# Nanobody edits against holo-[acyl-carrier-protein] synthase

This site poses a problem of mixed chemistry: aromatic side chains on helices lie among lysines, arginines and glutamates, beside a loop that carries both kinds of charge. A binder has to cover the greasy parts without burying a charge unpaired. The target is holo-[acyl-carrier-protein] synthase from unclassified candidate division Zixibacteria, and the binder is a 117-residue nanobody.

Target sequence: MIYSIGIDLIETDRVKKALEKWGDSFVDKILTPEEKKIFDTKEIKAPFLAGRFACKEAVIKALGEFLTERVPFRRIEILNDRYGKPVVSLDKTVLEKVPGKKIMISLTHERTMASAVAILTGE

Starting nanobody: QVQLVESGGGLVQSGDSLRLSCTASGRTSMLIYRGWYRQAPGKRRELVADIAIFLGIRYADSVKGRFTISRDNTKDTVYLQMNSLKPEDTAVYYCNALDEETEENYWGKGTQVTVSS

Structure prediction before any mutation:
């Protein structure tokens, strides 16, 4: 059963400007340690960060009706499986608010934009 | 480490406007996220509107086009302009900030908005 859908779209340039203004302290508030390891390997960093932003915000929107407060970005982790597909892991404190439910995501980039969809599913 | 103070609630008639304010003090630098939630009797606390530095502004569908959120960083204050108020908007309104570094949500004490028909 599909309970909710969240979508987000972000301009990479907005993320690039935020990264230039606030640097690593900004990145560290958004990315988990494992995501930061991947981020550090990127030659061009803003598109990766924009993708994670879009994913995490889409997830928060999909969880919206089950949340009573703002979820910190670092409690949502987006890594890749062996095929390069993004996979969401939610911190325990977030999972407790949606028992028996799962999040599925898809992420894409096109030139100057990152877009993501998150689907809250379950029985 | 962050304290939030709301003001501007009250009793008004259907169709009226109100402006809520929320001023932050304490460790307010890099408060990326600021939001307004509301809770009506017997209901869960729900998001009304929020604003983030680079993510922009979001509104609940039920208030879209009637409410406007704005931010004055020089005063560490977030505003909620509520136009065309309806009895369904009756609730306690809470301002919210998230400190992403400590992962702590901060809440004001809430301000009552009552809209009579």
């Amino acid at each position: 059963m599909i309970y909710s859908i969240g979508i987000d779209l972000i301009e990479t340039d907005r993320v690039k400007k935020a990264l230039e203004k606030w640097g690593d302290s900004f990145v560290d508030k958004i990315l988990t340690p494992e995501e930061k390891k991947i981020f550090d390997t990127k030659e061009i960093k803003a598109p990766f960060l924009a993708g994670r932003f879009a994913c995490k915000e889409a997830v928060i929107k999909a969880l919206g009706e089950f949340l009573t407060e703002r979820v910190p970005f670092r409690r949502i982790e987006i890594l890749n499986d062996r095929y390069g597909k993004p996979v969401v892991s939610l911190d325990k404190t977030v999972l407790e608010k949606v028992p028996g439910k799962k999040i599925m995501i898809s992420l894409t980039h096109e030139r100057t934009m990152a877009s993501a969809v998150a689907i809250l599913t379950g029985e | 480490q962050v304290q939030l103070v709301e003001s501007g609630g009250g009793l008004v008639q259907s169709g009226d406007s109100l402006r809520l304010s929320c001023t932050a003090s304490g460790r307010t630098s890099m408060l990326i996220y600021r939001g307004w939630y509301r809770q009506a009797p017997g209901k869960r606390r729900e998001l009304v509107a929020d604003i983030a530095i680079f993510l922009g502004i979001r509104y609940a569908d039920s208030v879209k086009g009637r409410f406007t959120i704005s931010r004055d960083n020089t005063k560490d204050t977030v505003y909620l302009q509520m136009n065309s108020l309806k009895p369904e908007d009756t609730a306690v309104y809470y301002c919210n900030a998230l400190d992403e570094e400590t992962e702590e949500n901060y809440w004001g004490k809430g301000t009552q908005v009552t809209v009579s028909s």

All structures and binding effects here are computational predictions, with no experimental measurement behind them. Numbering is sequential along each chain and follows no antibody scheme. Each round edits the reference, the best design so far, and edits are carried forward only where stated.

Round 1. F54Q changes a CDR2 residue that rests on target F26 and F53 and hydrogen-bonds through its backbone to target R14. The predicted affinity conferred by F54Q about equals that of the reference. Glutamine keeps the backbone bond and loses the aromatic packing, so the ring seems dispensable in this design.

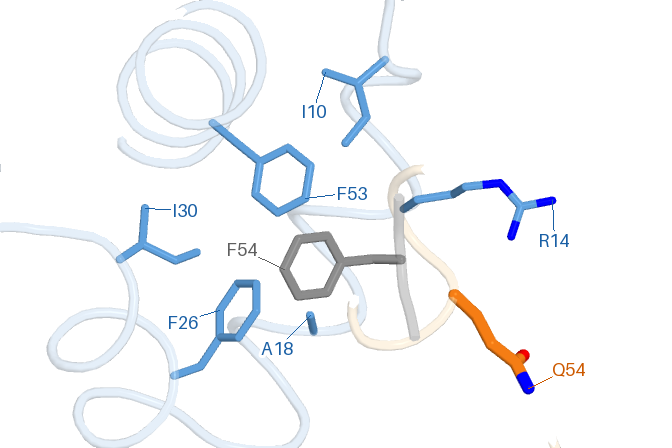
F54Q near target R14, F26 and F53, with the old side chain gray, the new one orange and target residues blue. Only one of the repeated predictions is pictured each time, with dashes for its possible hydrogen bonds; the description keeps to bonds found in a majority of the models.

Round 2. N105D changes a CDR3 residue that lies against target E69 and hydrogen-bonds to the backbone of target R70. What N105D does in the model, basically, is reduce binding sharply. The pose shifts, both contacts fade, and binder Y37 and R45 lose contacts with the same loop. Aspartate lacks the amide's hydrogen-bond donor and brings negative charge close to target E69, which probably explains the loss.

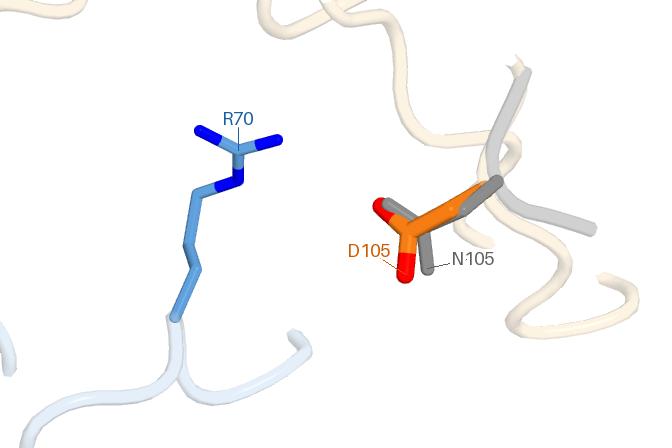
N105D beside target R70.

Round 3. L55P replaces a CDR2 leucine touching target E57 and F73, and L98Q a CDR3 leucine lying on target R70 and P72. Predicted consequence of the pair: greatly weakened binding. No reliable pose emerges. Proline restricts the backbone and glutamine makes a nonpolar contact polar, so either could be responsible.

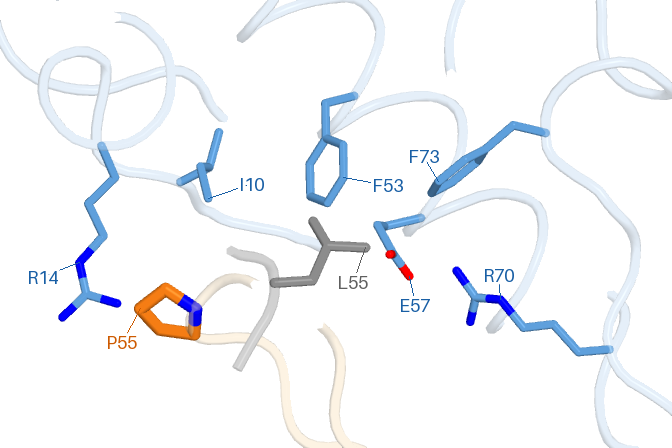
L55P near target E57 and F73.

Round 4. R58W comes with L98N. CDR2 residue R58 forms a salt bridge with target E57, touches target K61 and sits near the like charge of target R70, while L98 covers target R70 and P72. The computed affinity conferred by the pair trails that of the reference by far. The binder cannot be placed with confidence. A bulky indole at 58 or lost nonpolar cover at 98 might be the cause.

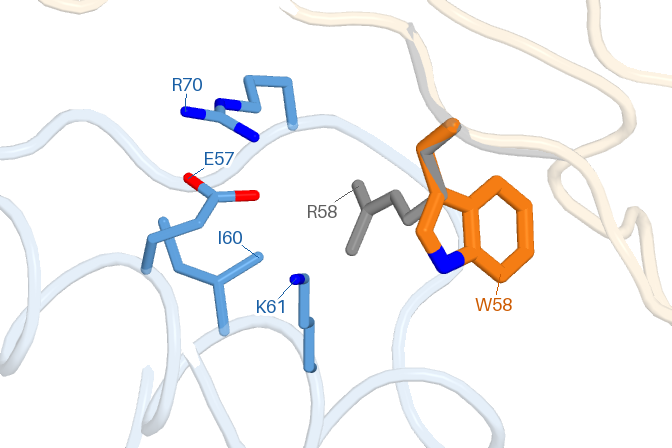
R58W near target E57, K61 and R70.

Round 5. R58Y alone replaces the arginine that pairs with target E57 and leans on target K61. What it does, basically, is leave predicted binding about as it was. Tyrosine keeps the K61 contact, while binder F54 and L55 lose some packing. Relief of the repulsion from target R70 may offset the lost salt bridge.

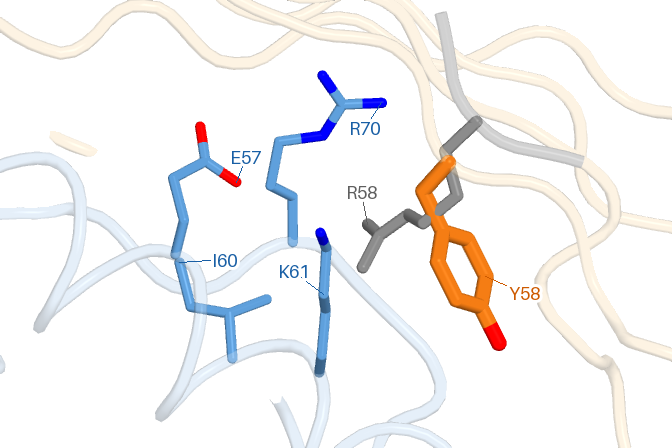
R58Y near target E57, K61 and R70.

Round 6. Y33E replaces a CDR1 tyrosine lying on target R70, and R58H replaces the partner of target E57. Modelled consequence of the two edits: much weaker binding. There is no dependable pose to inspect. Since round 5 tolerates losing the arginine, suspicion leans toward the new charge at 33, though histidine is not tested alone.

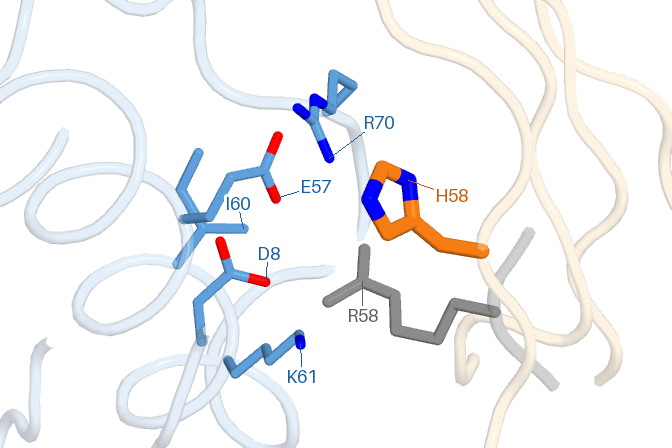
R58H near target E57, K61 and R70.

Round 7. Y33T removes the ring lying on target R70, and D50F replaces a CDR2 aspartate that only grazes that arginine. The expected affinity conferred by the pair trails that of the reference. Binder F50 now rests on target R70, T33 has no lasting contact, and binder M30, F54 and L55 lose packing. The relocated ring may fit less well, or the acid near the arginine may be missed.

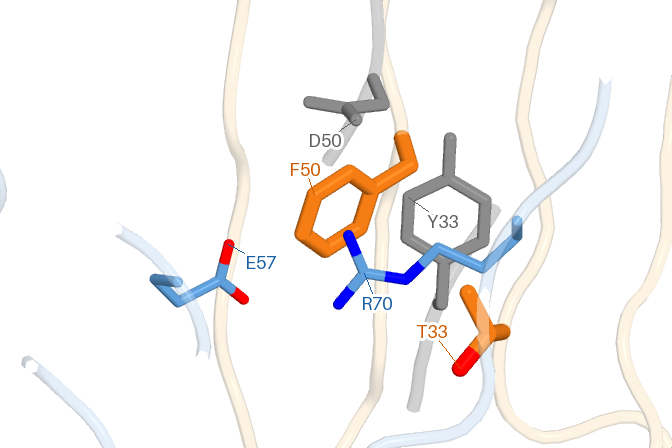
D50F and Y33T near target E57 and R70.

Round 8. L55I alters the leucine on target E57 and F73, and L98E the one on target R70 and P72. What they do, basically, is cut predicted binding severely. The model finds no trustworthy pose. Isoleucine is chemically the milder change, so the charge at 98 is the likelier cause.

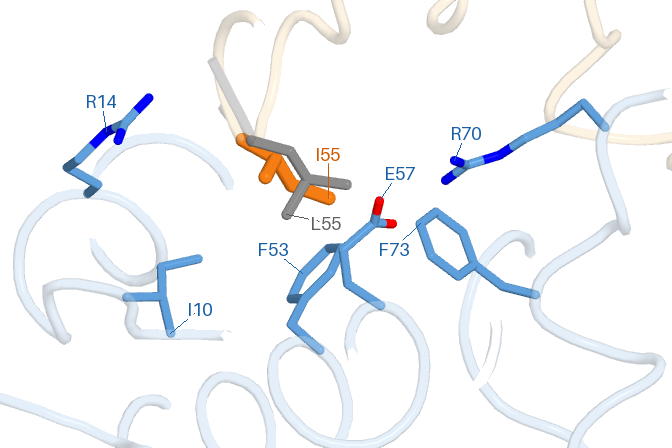
L55I near target E57 and F73.

Round 9. L98E is paired with N105W, changing the CDR3 residues that cover target P72 and bond to the backbone of target R70, respectively. Computed consequence: greatly weakened binding. The binder's placement is uncertain. Both edits disturb contacts with one target loop, and their effects cannot be separated.

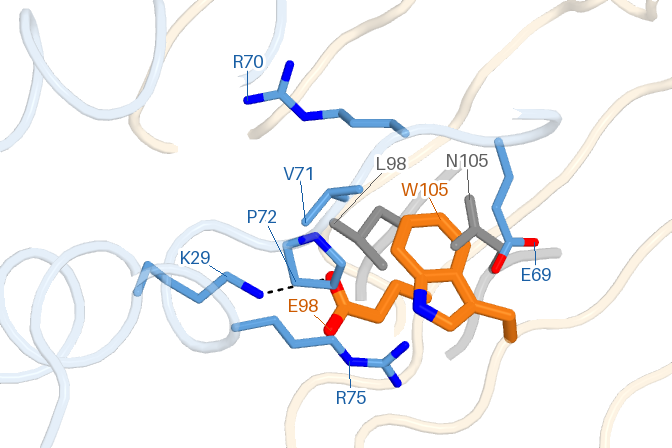
L98E and N105W near target E69, R70 and P72.

Round 10. E103I replaces a CDR3 glutamate that touches target P72 and forms a salt bridge with target R75, while N105G removes the amide beside target E69 and R70. The predicted affinity conferred by the pair falls far below that of the reference. No convincing pose results. Neither new residue offers a polar side chain, which plausibly loosens the hold of CDR3.

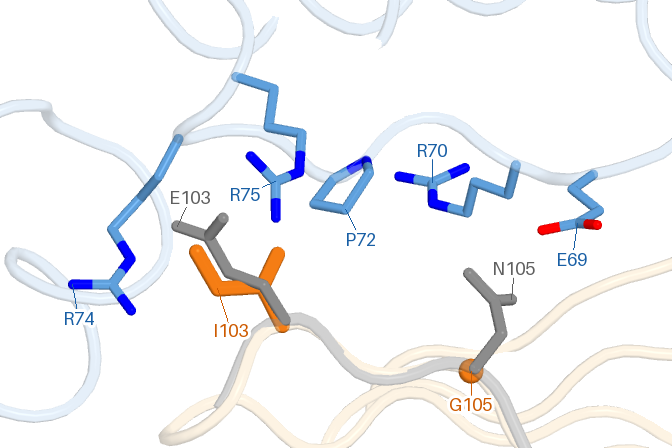
E103I and N105G near target E69, R70, P72 and R75.

Round 11. F54Y adds a hydroxyl to the ring on target F26 and F53. E100D shortens a CDR3 residue that touches target K29 and F73 and bonds to the latter's backbone. What the pair does, basically, is reduce modelled binding. In a shifted pose, binder Y54 lies on target W22 and F26, and binder D100 forms a salt bridge with target K29 but leaves F73. The shorter acid may not reach that backbone, though the hydroxyl could also drive the shift.

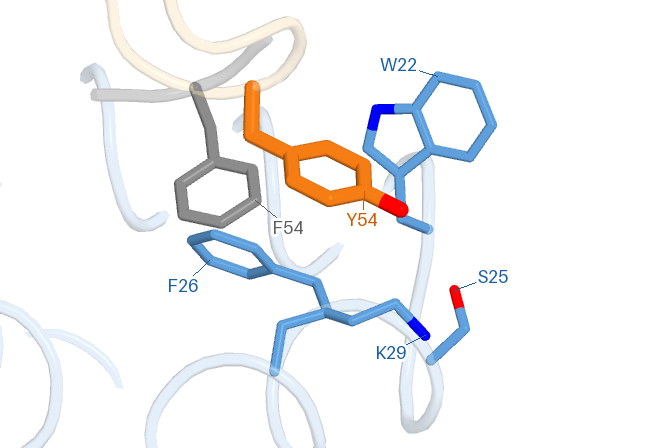
F54Y near target W22, F26 and K29.

Round 12. M30G removes a CDR1 side chain resting on target K29, and E101D shortens a CDR3 residue with no stable contact. Predicted consequence: strengthened binding, so both edits enter the reference. Binder D101 forms a salt bridge with target K29 and a backbone hydrogen bond to target R74. Removing methionine may free the lysine for this pairing, but neither edit is tested alone.

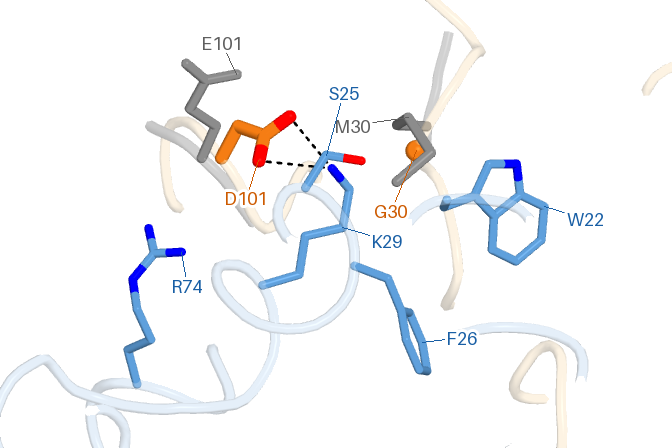
E101D and M30G near target K29 and R74.

Round 13. G56S adds a side chain at a CDR2 position with no persistent target contact. The computed affinity conferred by G56S exceeds that of the reference, and the edit is carried forward. Serine touches target F53 as binder L55 leaves it. Binder I53 gains target F26 and F53, and binder F54 gains target V15. Serine is less flexible than glycine and may settle the loop against the hydrophobic patch.

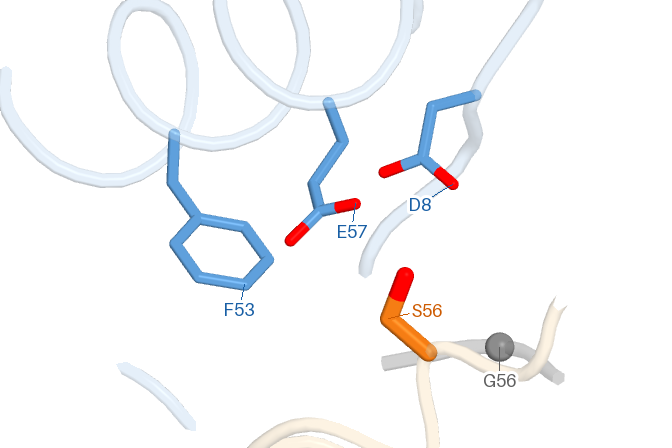
G56S near target D8, F53 and E57.

Round 14. G35R changes a CDR1 glycine with no regular contact, and L98Y enlarges the leucine on target R70 and P72. What they do, basically, is lower expected binding steeply. Binder Y98 keeps only P72, R35 hardly reaches target R70, and framework Y37 loses its hold on target T68 to R70. Added bulk or repulsion between the arginines may push the loop away.

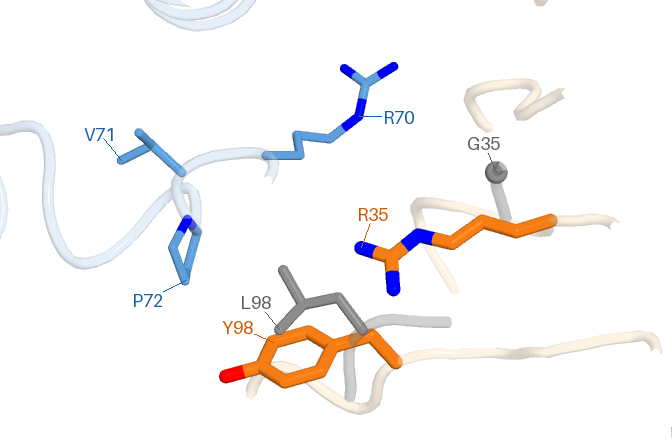
L98Y and G35R near target R70, V71 and P72.

Round 15. I32L reshapes a CDR1 residue now touching target K29 and F73, and Y33S shrinks the tyrosine on target R70. Modelled consequence: strengthened binding, and both edits join the reference. Leucine also reaches target F26, serine hydrogen-bonds to target R70, and binder R58 gains target I60. A closer fit of CDR1 is a plausible reason, with the credit undivided.

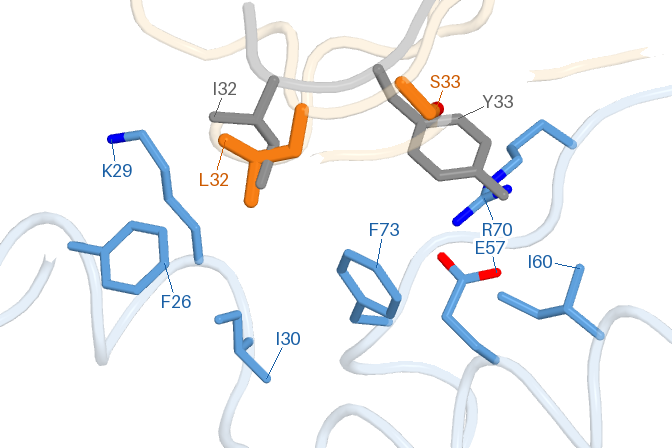
I32L and Y33S near target F26, K29, R70 and F73.

Round 16. I53M replaces the CDR2 residue on target W22, F26 and F53, and N105R the amide beside target E69 and R70. The predicted affinity conferred by the pair trails that of the reference. Arginine keeps the backbone bond and adds a salt bridge to target E69. Methionine, however, swings toward target K29, I30 and F73, and binder L32 loses its packing, which may outweigh the new charge pair.

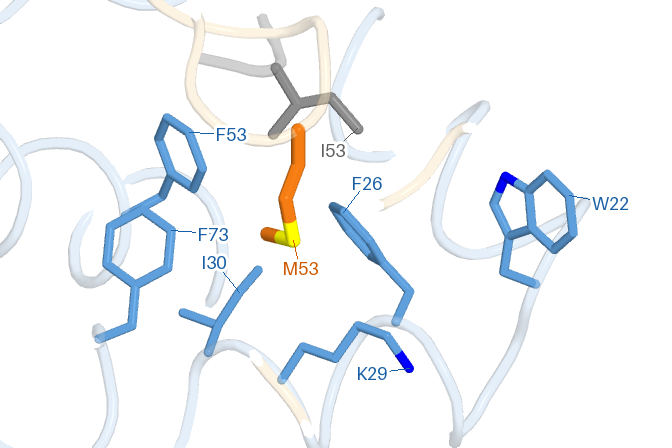
I53M near target W22, F26, K29, I30, F53 and F73.

Round 17. S33A removes the hydroxyl that bonds to target R70. What it does, basically, is leave computed binding roughly unchanged. Alanine still touches the arginine, so the hydrogen bond appears to contribute little.

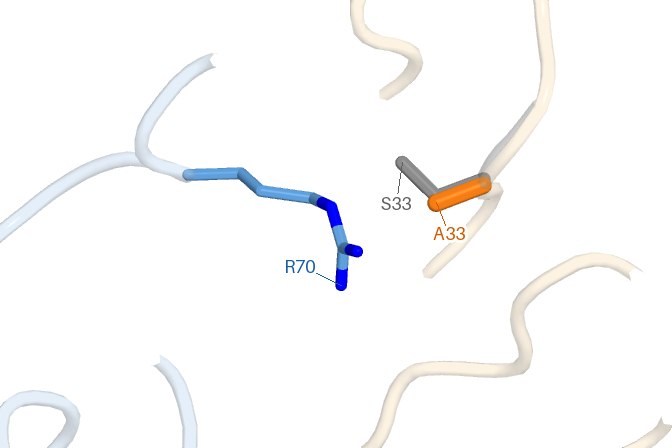
S33A beside target R70.

Round 18. I53F enlarges the residue on target W22, F26 and F53, and L55G removes a side chain now lying on target R14. Expected consequence: approximately preserved binding. The new ring meets the same three aromatics, glycine makes no lasting contact, and binder S56 bonds to target K61. The patch seems to accept a ring at 53, although the edits could be offsetting each other.

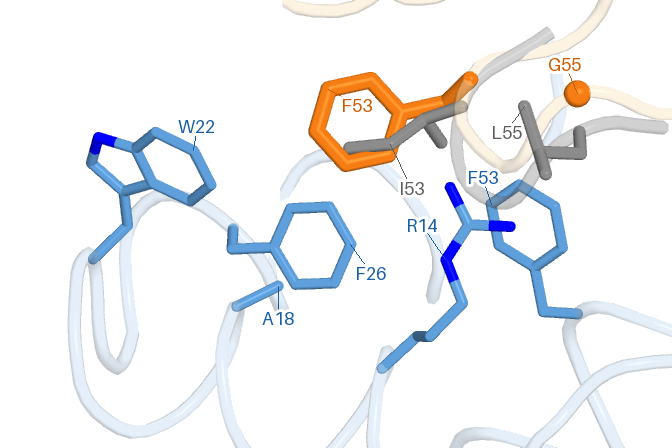
I53F and L55G near target R14, W22, F26 and F53.

Round 19. L32F enlarges the residue on target F26, K29 and F73, and I57D puts a charge at a CDR2 position that just brushes target K61. The modelled affinity conferred by the pair trails that of the reference. The ring adds target I30, but binder I53, L55 and R58 each lose a contact, and the aspartate forms no salt bridge. Crowding at 32 or an unpaired charge at 57 could account for this.

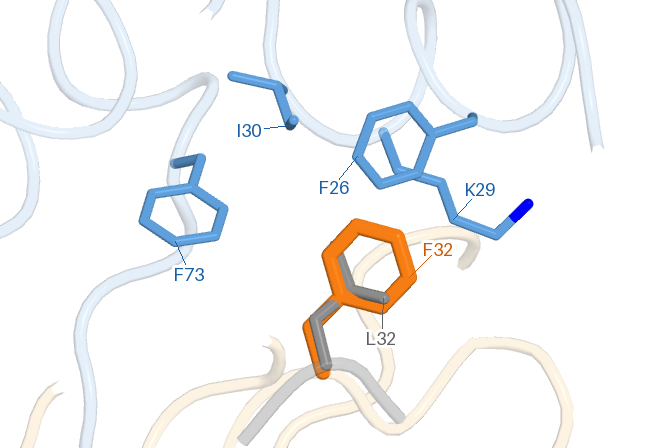
L32F near target F26, K29, I30 and F73.

The best design overall is the one from round 15, carrying M30G, I32L, Y33S, G56S and E101D. It has a confidently modelled interface and is predicted to bind far better than the start.

Final nanobody: QVQLVESGGGLVQSGDSLRLSCTASGRTSGLLSRGWYRQAPGKRRELVADIAIFLSIRYADSVKGRFTISRDNTKDTVYLQMNSLKPEDTAVYYCNALDEDTEENYWGKGTQVTVSS

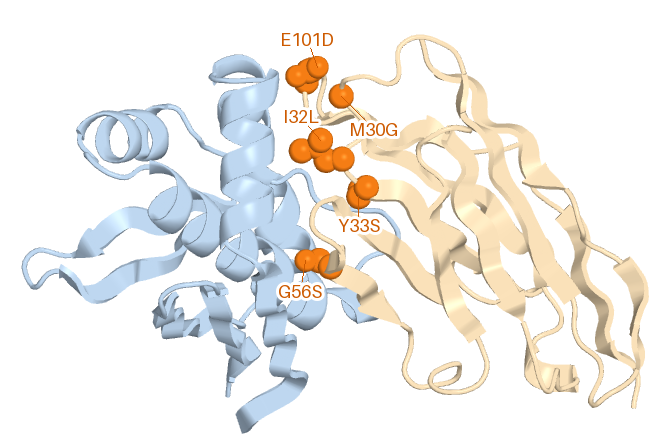
The whole final complex, with the target pale blue, the binder pale orange and side chains that differ from the start as orange spheres.

The predictions favor a binder that holds the target's F66 to R75 stretch while covering its aromatic patch. Framework Y37, R44 and R45 bond to the target backbone there, and framework W107 rests on target E69. Position 105 suits a hydrogen-bond donor such as asparagine, and aspartate should be avoided. Leucine is the safest choice at 98: every variant that replaces it is predicted to bind far worse, though each carries a second edit. Acidic residues at 100, 101 and 103 complement target K29, R74 and R75.

Over target W22, F26, F53 and F73, the models favor nonpolar side chains that fit together, with leucine at 32, isoleucine at 53 and phenylalanine at 54, although 54 tolerates glutamine in the starting design. They also favor serine at 56, which in the final model bonds to target D8, and serine or alanine at 33, where binder D50 also pairs with target R70. Position 58 accepts arginine or tyrosine. Extra bulk beside target R70, and new contacts that displace a neighbor's packing, are best avoided.